Researcher: The target is a bacterial S23 ribosomal protein: MDLAVESYEVTKDFPREEVYGLISQIRRAASSVPANIAEGHGRNATGSYVQHLKIAQGSLKELETHFILSSRLGFVSKDRIHVVMATSEEIGKMLRSLIRSLQEERNGRTT

The starting binder is a nanobody: QVQLQESGGGLVQAGGSLRLSCAASGSISRILDMGWYRQAPGKQRELVAVIISRFAAYADSVKGRFTISRDNAKNTVYLQMDSLRPEDTAVYYCNALIKNDSIRFYWGQGTQVTVSS

Here is the predicted structure of the unmutated complex.
Amino acid sequence: MDLAVESYEVTKDFPREEVYGLISQIRRAASSVPANIAEGHGRNATGSYVQHLKIAQGSLKELETHFILSSRLGFVSKDRIHVVMATSEEIGKMLRSLIRSLQEERNGRTT
Amino acid sequence: QVQLQESGGGLVQAGGSLRLSCAASGSISRILDMGWYRQAPGKQRELVAVIISRFAAYADSVKGRFTISRDNAKNTVYLQMDSLRPEDTAVYYCNALIKNDSIRFYWGQGTQVTVSS
């Protein structure tokens, strides 16, 4: 998963003492995205999969929020986070599309 | 009907490598994701890796050693397995989540991977 690696590489350059908690939260959120996708898939039930995909969406939004805050606080430049934010947007689109497909199946299910 | 056909399993020494392939064929409207599971004797089937579009997710036990990839033009998923260990010994199953009239998980028949010390 490129998101977790990219997030780790970007946060290596953050000022340590004042932002340690923020670095930890960014790295945890980035790791939570693929972890929830794998957990939901391993359950082999579309309802459980949707539940875990929505948790991954929440982690992705948390990650994006932390990077935006970091940039506004001057810990990192907008150019430096550009790649990881683009990766996050791509995953967000993928998650929305997959969830919509699974929820349309559930809504249309009769027999 | 949808068929998943695995290939590439076999016997390999610890530290070695294998590459598994799985092709999906039949009446396929849309593949939502593809992946690999494995089942060792006496154990439950467990997820190894899944790929959704370009995005891959792995079980913790294989991170850094296994790489999943996909050729969308061929409806084929691959599992490159490096630094193999005896505990990787299992039947490996291809899996796909496919939307036709309904959304279902489909499974291959499995391919044996045996890692000797």

Where does it sit?

Modeller: Against the target's helices, around Pro34, Ile37, Met94 and Leu98, and the adjoining loop containing His41. All structures and outcomes here come from computation rather than measurement. Nanobody numbering is sequential, and every mutation is in the nanobody, judged against the incumbent, the best design so far.

Researcher: What do Asp33→Arg, Asp101→Asn and Phe105→Leu do together?

Modeller: The mutant is far less likely to bind, by the model, and has no reliable pose. Originally, Asp33 in CDR1 hydrogen-bonds to target His41 and Tyr49, while in CDR3 Phe105 rests on target His41 and Asn44, and Asp101 grazes target Glu105. No single mutation can be blamed.

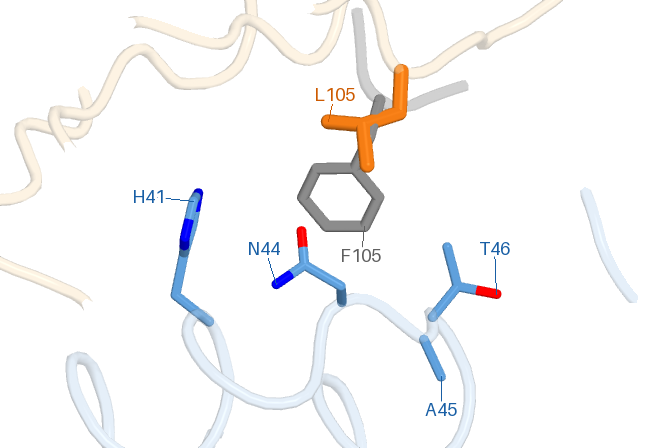
Phe105→Leu on the earlier pose near target His41 and Asn44, with the old side chain gray, the new orange and target residues blue. Dashes in these pictures mark polar contacts in a single prediction; the description keeps to bonds found in a majority of the models.

Researcher: And Leu97→Trp?

Modeller: It ranks far lower, with no dependable pose. This CDR3 leucine lies against target Tyr49, where an indole probably lacks room.

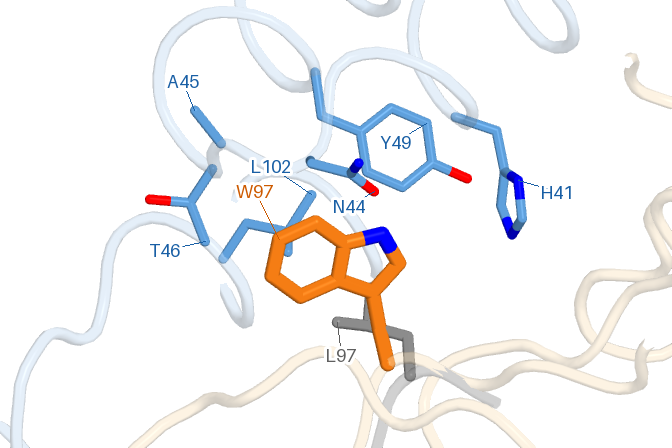
Leu97→Trp beside target His41 and Tyr49.

Researcher: What about Tyr58→Ile in CDR2?

Modeller: The ranking is essentially unchanged, so the incumbent stays. Tyrosine only brushes target Ala38 and isoleucine makes no lasting contact, suggesting little is at stake.

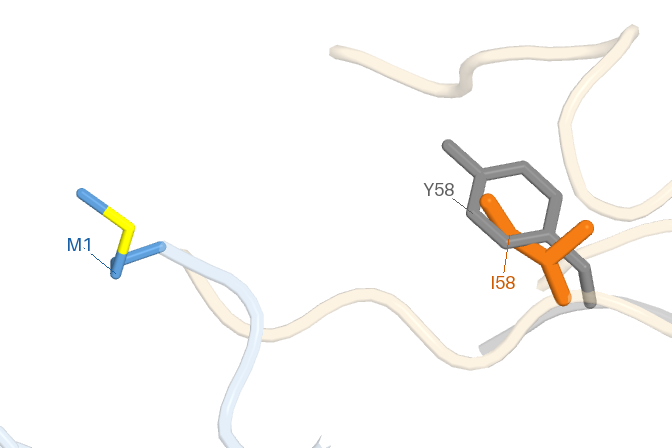
Tyr58→Ile with target Met1.

Researcher: Asp33→Asn with Phe105→Arg?

Modeller: That is predicted to impair binding severely, leaving no trustworthy pose. Both original residues touch target His41. Removing a negative charge and replacing a ring with a positive one may disturb that patch.

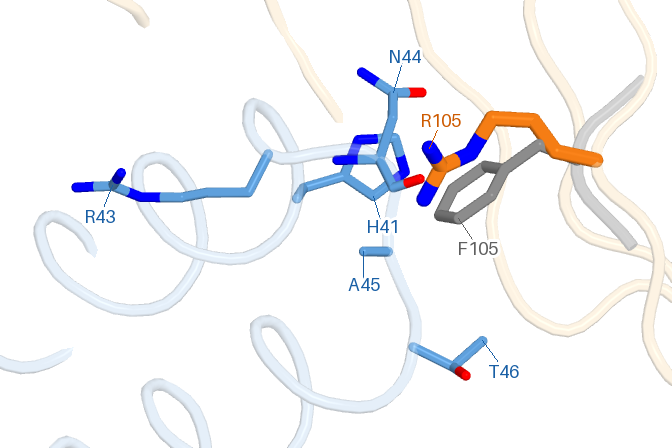
Phe105→Arg on the earlier pose, near target His41, Arg43 and Asn44.

Researcher: How does Arg30→Lys in CDR1 fare?

Modeller: It ranks higher and becomes the incumbent. Arginine hydrogen-bonds to target Ser97 and Ser101, whereas lysine holds no steady contact, so the contacts don't explain the gain.

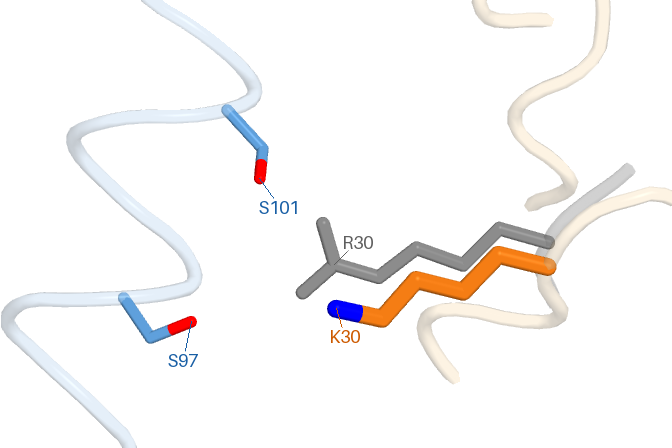
Arg30→Lys near target Ser97 and Ser101.

Researcher: Asp33→Leu plus Ile52→Tyr?

Modeller: By the model, this mutant is much less likely to bind, and its pose is uncertain. Leucine cannot make aspartate's hydrogen bonds, and tyrosine may crowd the spot where CDR2's Ile52 meets target Met94 and Leu98. Either could be responsible.

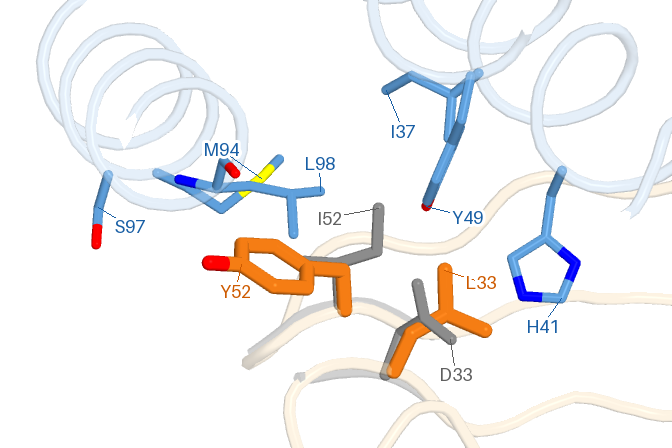
Asp33→Leu and Ile52→Tyr on the earlier pose, near target His41, Tyr49, Met94 and Leu98.

Researcher: What of Asp33→Thr, Arg54→Gln and Phe105→Arg?

Modeller: They rank far lower, without a credible pose. CDR2's Arg54 only skims target Met1 and Glu90 in the incumbent, so I suspect the mutations beside target His41. Arg105 might be repelled by target Arg43, but it is never tested alone.

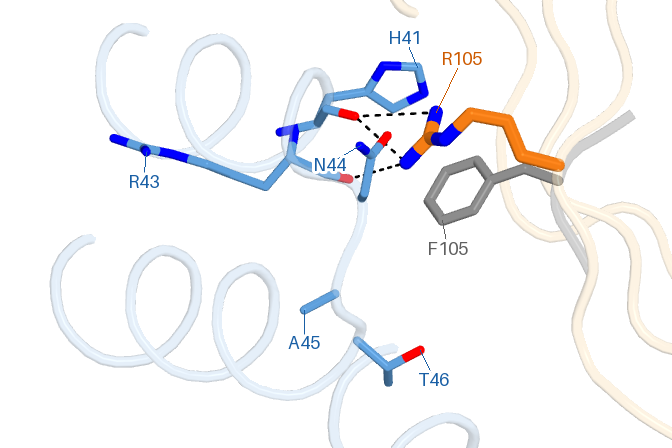
Phe105→Arg near target His41, Arg43 and Asn44.

Researcher: And Phe55→Tyr with Ala57→Val, both in CDR2?

Modeller: The pair is predicted to improve binding greatly and joins Lys30 in the incumbent. Tyr55 keeps the ring against target Ile37, Ile91 and Met94, though it leaves Pro34. Val57 retains alanine's contacts with target Pro34 and Ile37 and adds Ala38, plausibly filling this hydrophobic patch better. The nanobody's Phe105 also reaches target Ala45.

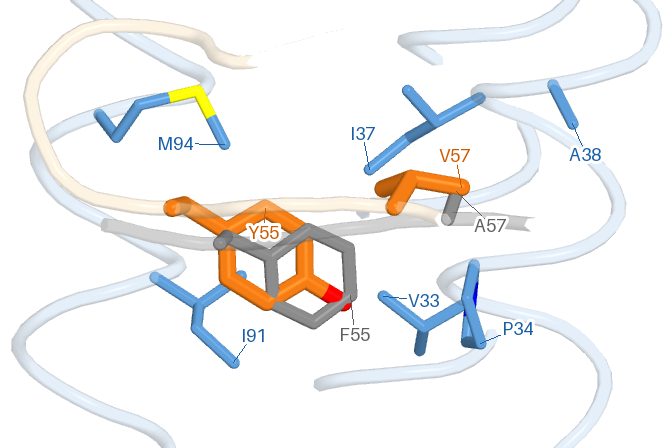
Phe55→Tyr and Ala57→Val among target Pro34, Ile37, Ala38, Ile91 and Met94.

Researcher: What happens with Lys30→Arg now?

Modeller: It ranks about level, and lysine stays. Arginine restores a hydrogen bond to target Ser101, which lysine hardly reaches, but water may compete for so exposed a bond. Lysine's earlier advantage isn't evident in this background.

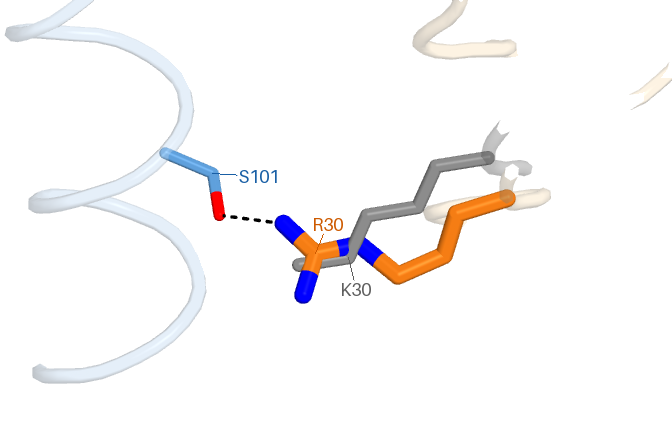
Lys30→Arg beside target Ser101.

Researcher: Tyr55→Arg?

Modeller: The mutant is much less likely to bind, by the model, and finds no convincing pose. Target Ile37, Ile91 and Met94 form a greasy surface that probably suits a ring far better than a charged group.

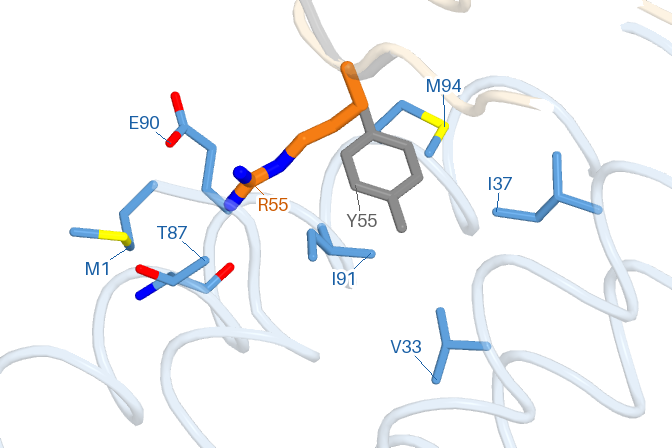
Tyr55→Arg on the earlier pose, near target Ile37, Ile91 and Met94.

Researcher: How about Val57→Ala with Phe105→Tyr?

Modeller: That ranks far lower. Ala57 keeps only target Pro34, losing Ile37 and Ala38. Tyr105 stays on target His41 but trades Asn44 and Ala45 for Gly42 and Arg43, hydrogen-bonding to the Gly42 backbone. In the nanobody framework, Tyr37 loses target Gly42 and Trp107 loses target Asn44. Either the thinner packing or this rearrangement could be the cost.

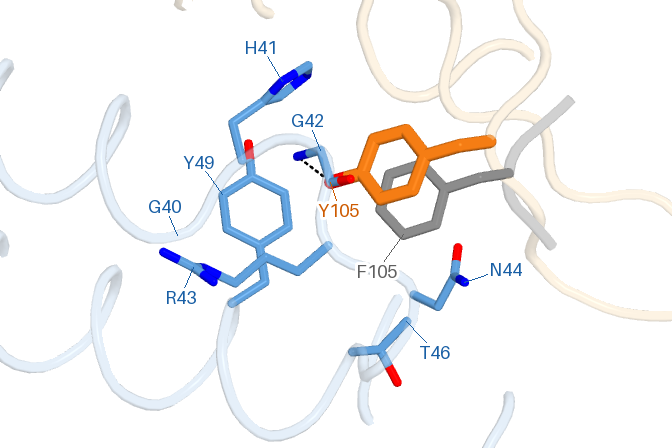
Phe105→Tyr beside target His41, Gly42 and Arg43.

Researcher: And Asp33→Thr, Val50→Ile and Phe105→Tyr?

Modeller: Together they are predicted to improve binding, and all enter the incumbent. Thr33 gives up target Tyr49 but both hydrogen-bonds to and presses against His41. Ile50, longer than valine, spans target His41 and Ile37 from CDR2. Tyr105 makes the same loop contacts as before, with the same framework losses, which points to Ala57 as the previous mutant's problem. Thr33 is evidently tolerated here, though no mutation earns individual credit.

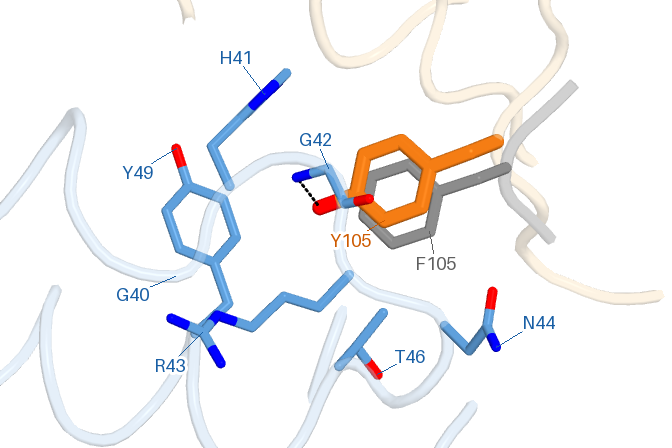
Phe105→Tyr with target His41, Gly42, Arg43 and Tyr49.

Researcher: What does Tyr55→Phe do?

Modeller: Predicted binding is much the same, so tyrosine remains. Phenylalanine keeps target Ile91 and Met94, exchanging Ile37 for Glu90. The hydroxyl seems dispensable, which suggests Val57 supplied most of the earlier pair's gain.

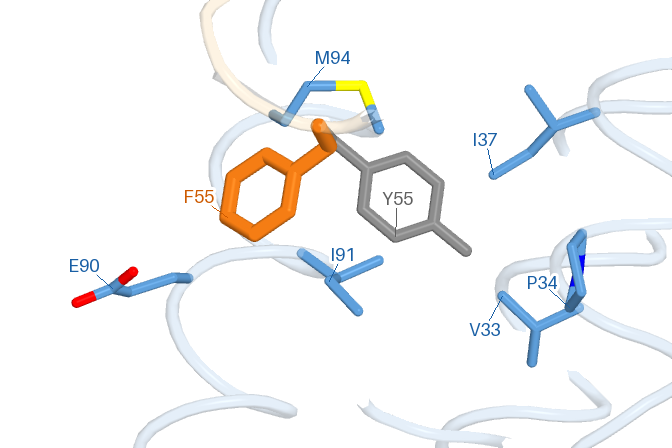
Tyr55→Phe near target Ile37, Glu90, Ile91 and Met94.

Researcher: Ile50→Leu, Lys99→Tyr and Tyr105→Gly?

Modeller: This mutant ranks far lower. Leu50 holds target His41 but misses Ile37. In CDR3, Tyr99 leans on target Glu105 instead of forming lysine's salt bridge with Glu104, and Gly105 has no side chain to grip the loop. Each loss could contribute.

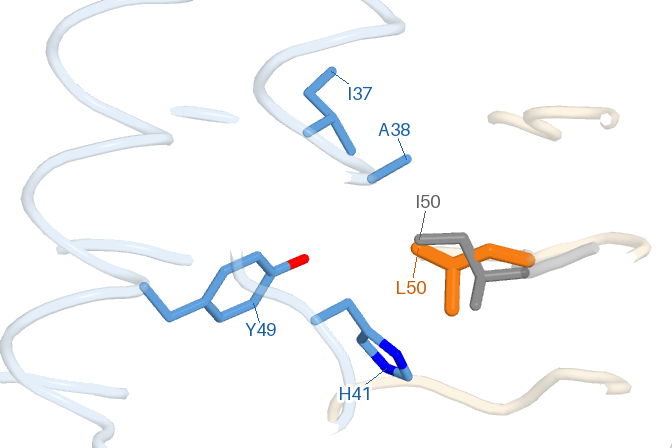
Ile50→Leu near target Ile37 and His41.

Researcher: And Leu32→Trp in CDR1?

Modeller: It is less likely to bind, by the model. Tryptophan keeps target Leu98 and Ser101 but swaps Leu102 for Ser97. The nanobody's Ile103 gains target Ser101, yet its Ile52 loses target Leu98 and its Lys99 salt bridge breaks. The bulk probably pushes neighbours out of position.

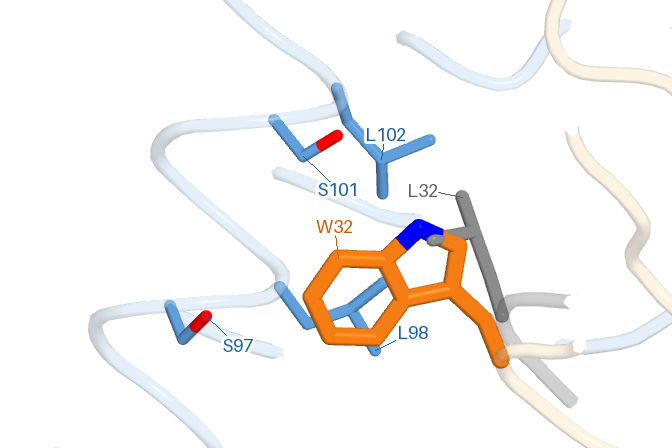
Leu32→Trp by target Ser97, Leu98, Ser101 and Leu102.

Researcher: What about Val57→Phe with Tyr105→Trp?

Modeller: They are predicted to impair binding sharply. Phe57 adds target Met94, while Trp105 covers the same loop residues but moves its backbone hydrogen bond from target Gly42 to Arg43. The nanobody's Thr33 gains target Leu98, and its Tyr55 leaves target Ile37 to bond with Glu90. Despite the added contacts, the larger rings may distort the fit.

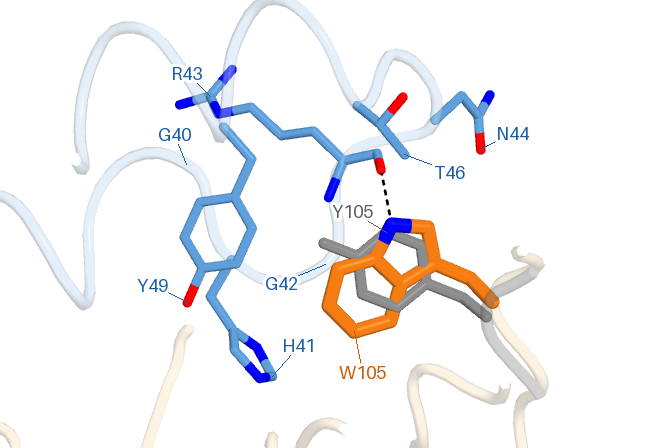
Tyr105→Trp beside target His41, Gly42 and Arg43.

Researcher: Which design is best overall?

Modeller: The incumbent carrying Arg30→Lys, Asp33→Thr, Val50→Ile, Phe55→Tyr, Ala57→Val and Phe105→Tyr. It ranks far higher than the start, with a confidently predicted interface.

Its sequence is: QVQLQESGGGLVQAGGSLRLSCAASGSISKILTMGWYRQAPGKQRELVAIIISRYAVYADSVKGRFTISRDNAKNTVYLQMDSLRPEDTAVYYCNALIKNDSIRYYWGQGTQVTVSS

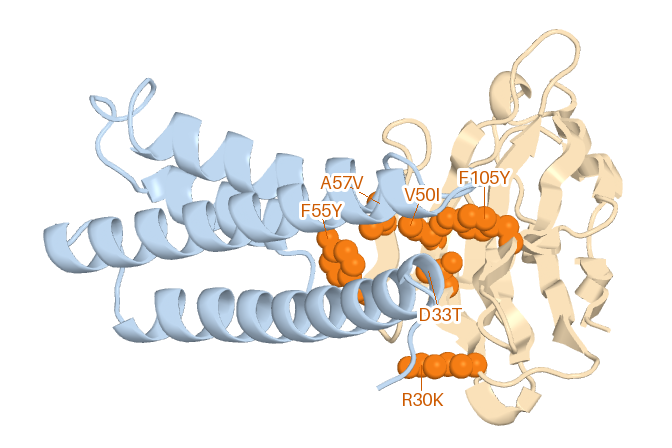
The whole final complex, target pale blue and nanobody pale orange, with side chains that differ from the start as orange spheres.

Researcher: So what does this target want from a binder?

Modeller: The predictions favor snug hydrophobic packing on the helices. That means an uncharged aromatic at nanobody position 55 against target Ile91 and Met94, valine at 57 on target Pro34 and Ile37, and medium aliphatic residues at 32, 52 and 103 along target Met94, Leu98 and Leu102.

Around target His41, they favor the combination of nanobody Thr33, Ile50 and Tyr105, with framework Tyr37 adding hydrogen bonds and Tyr105 bonding to the loop backbone. Nanobody Lys99 supplies a salt bridge to target Glu104, while position 58 appears forgiving and position 30 accepts lysine or arginine in the later background.

They disfavor tryptophan at 32 or 97 and arginine at 55. On the weaker evidence of combined mutations, they also argue against shrinking or enlarging Val57, and against arginine or glycine at 105.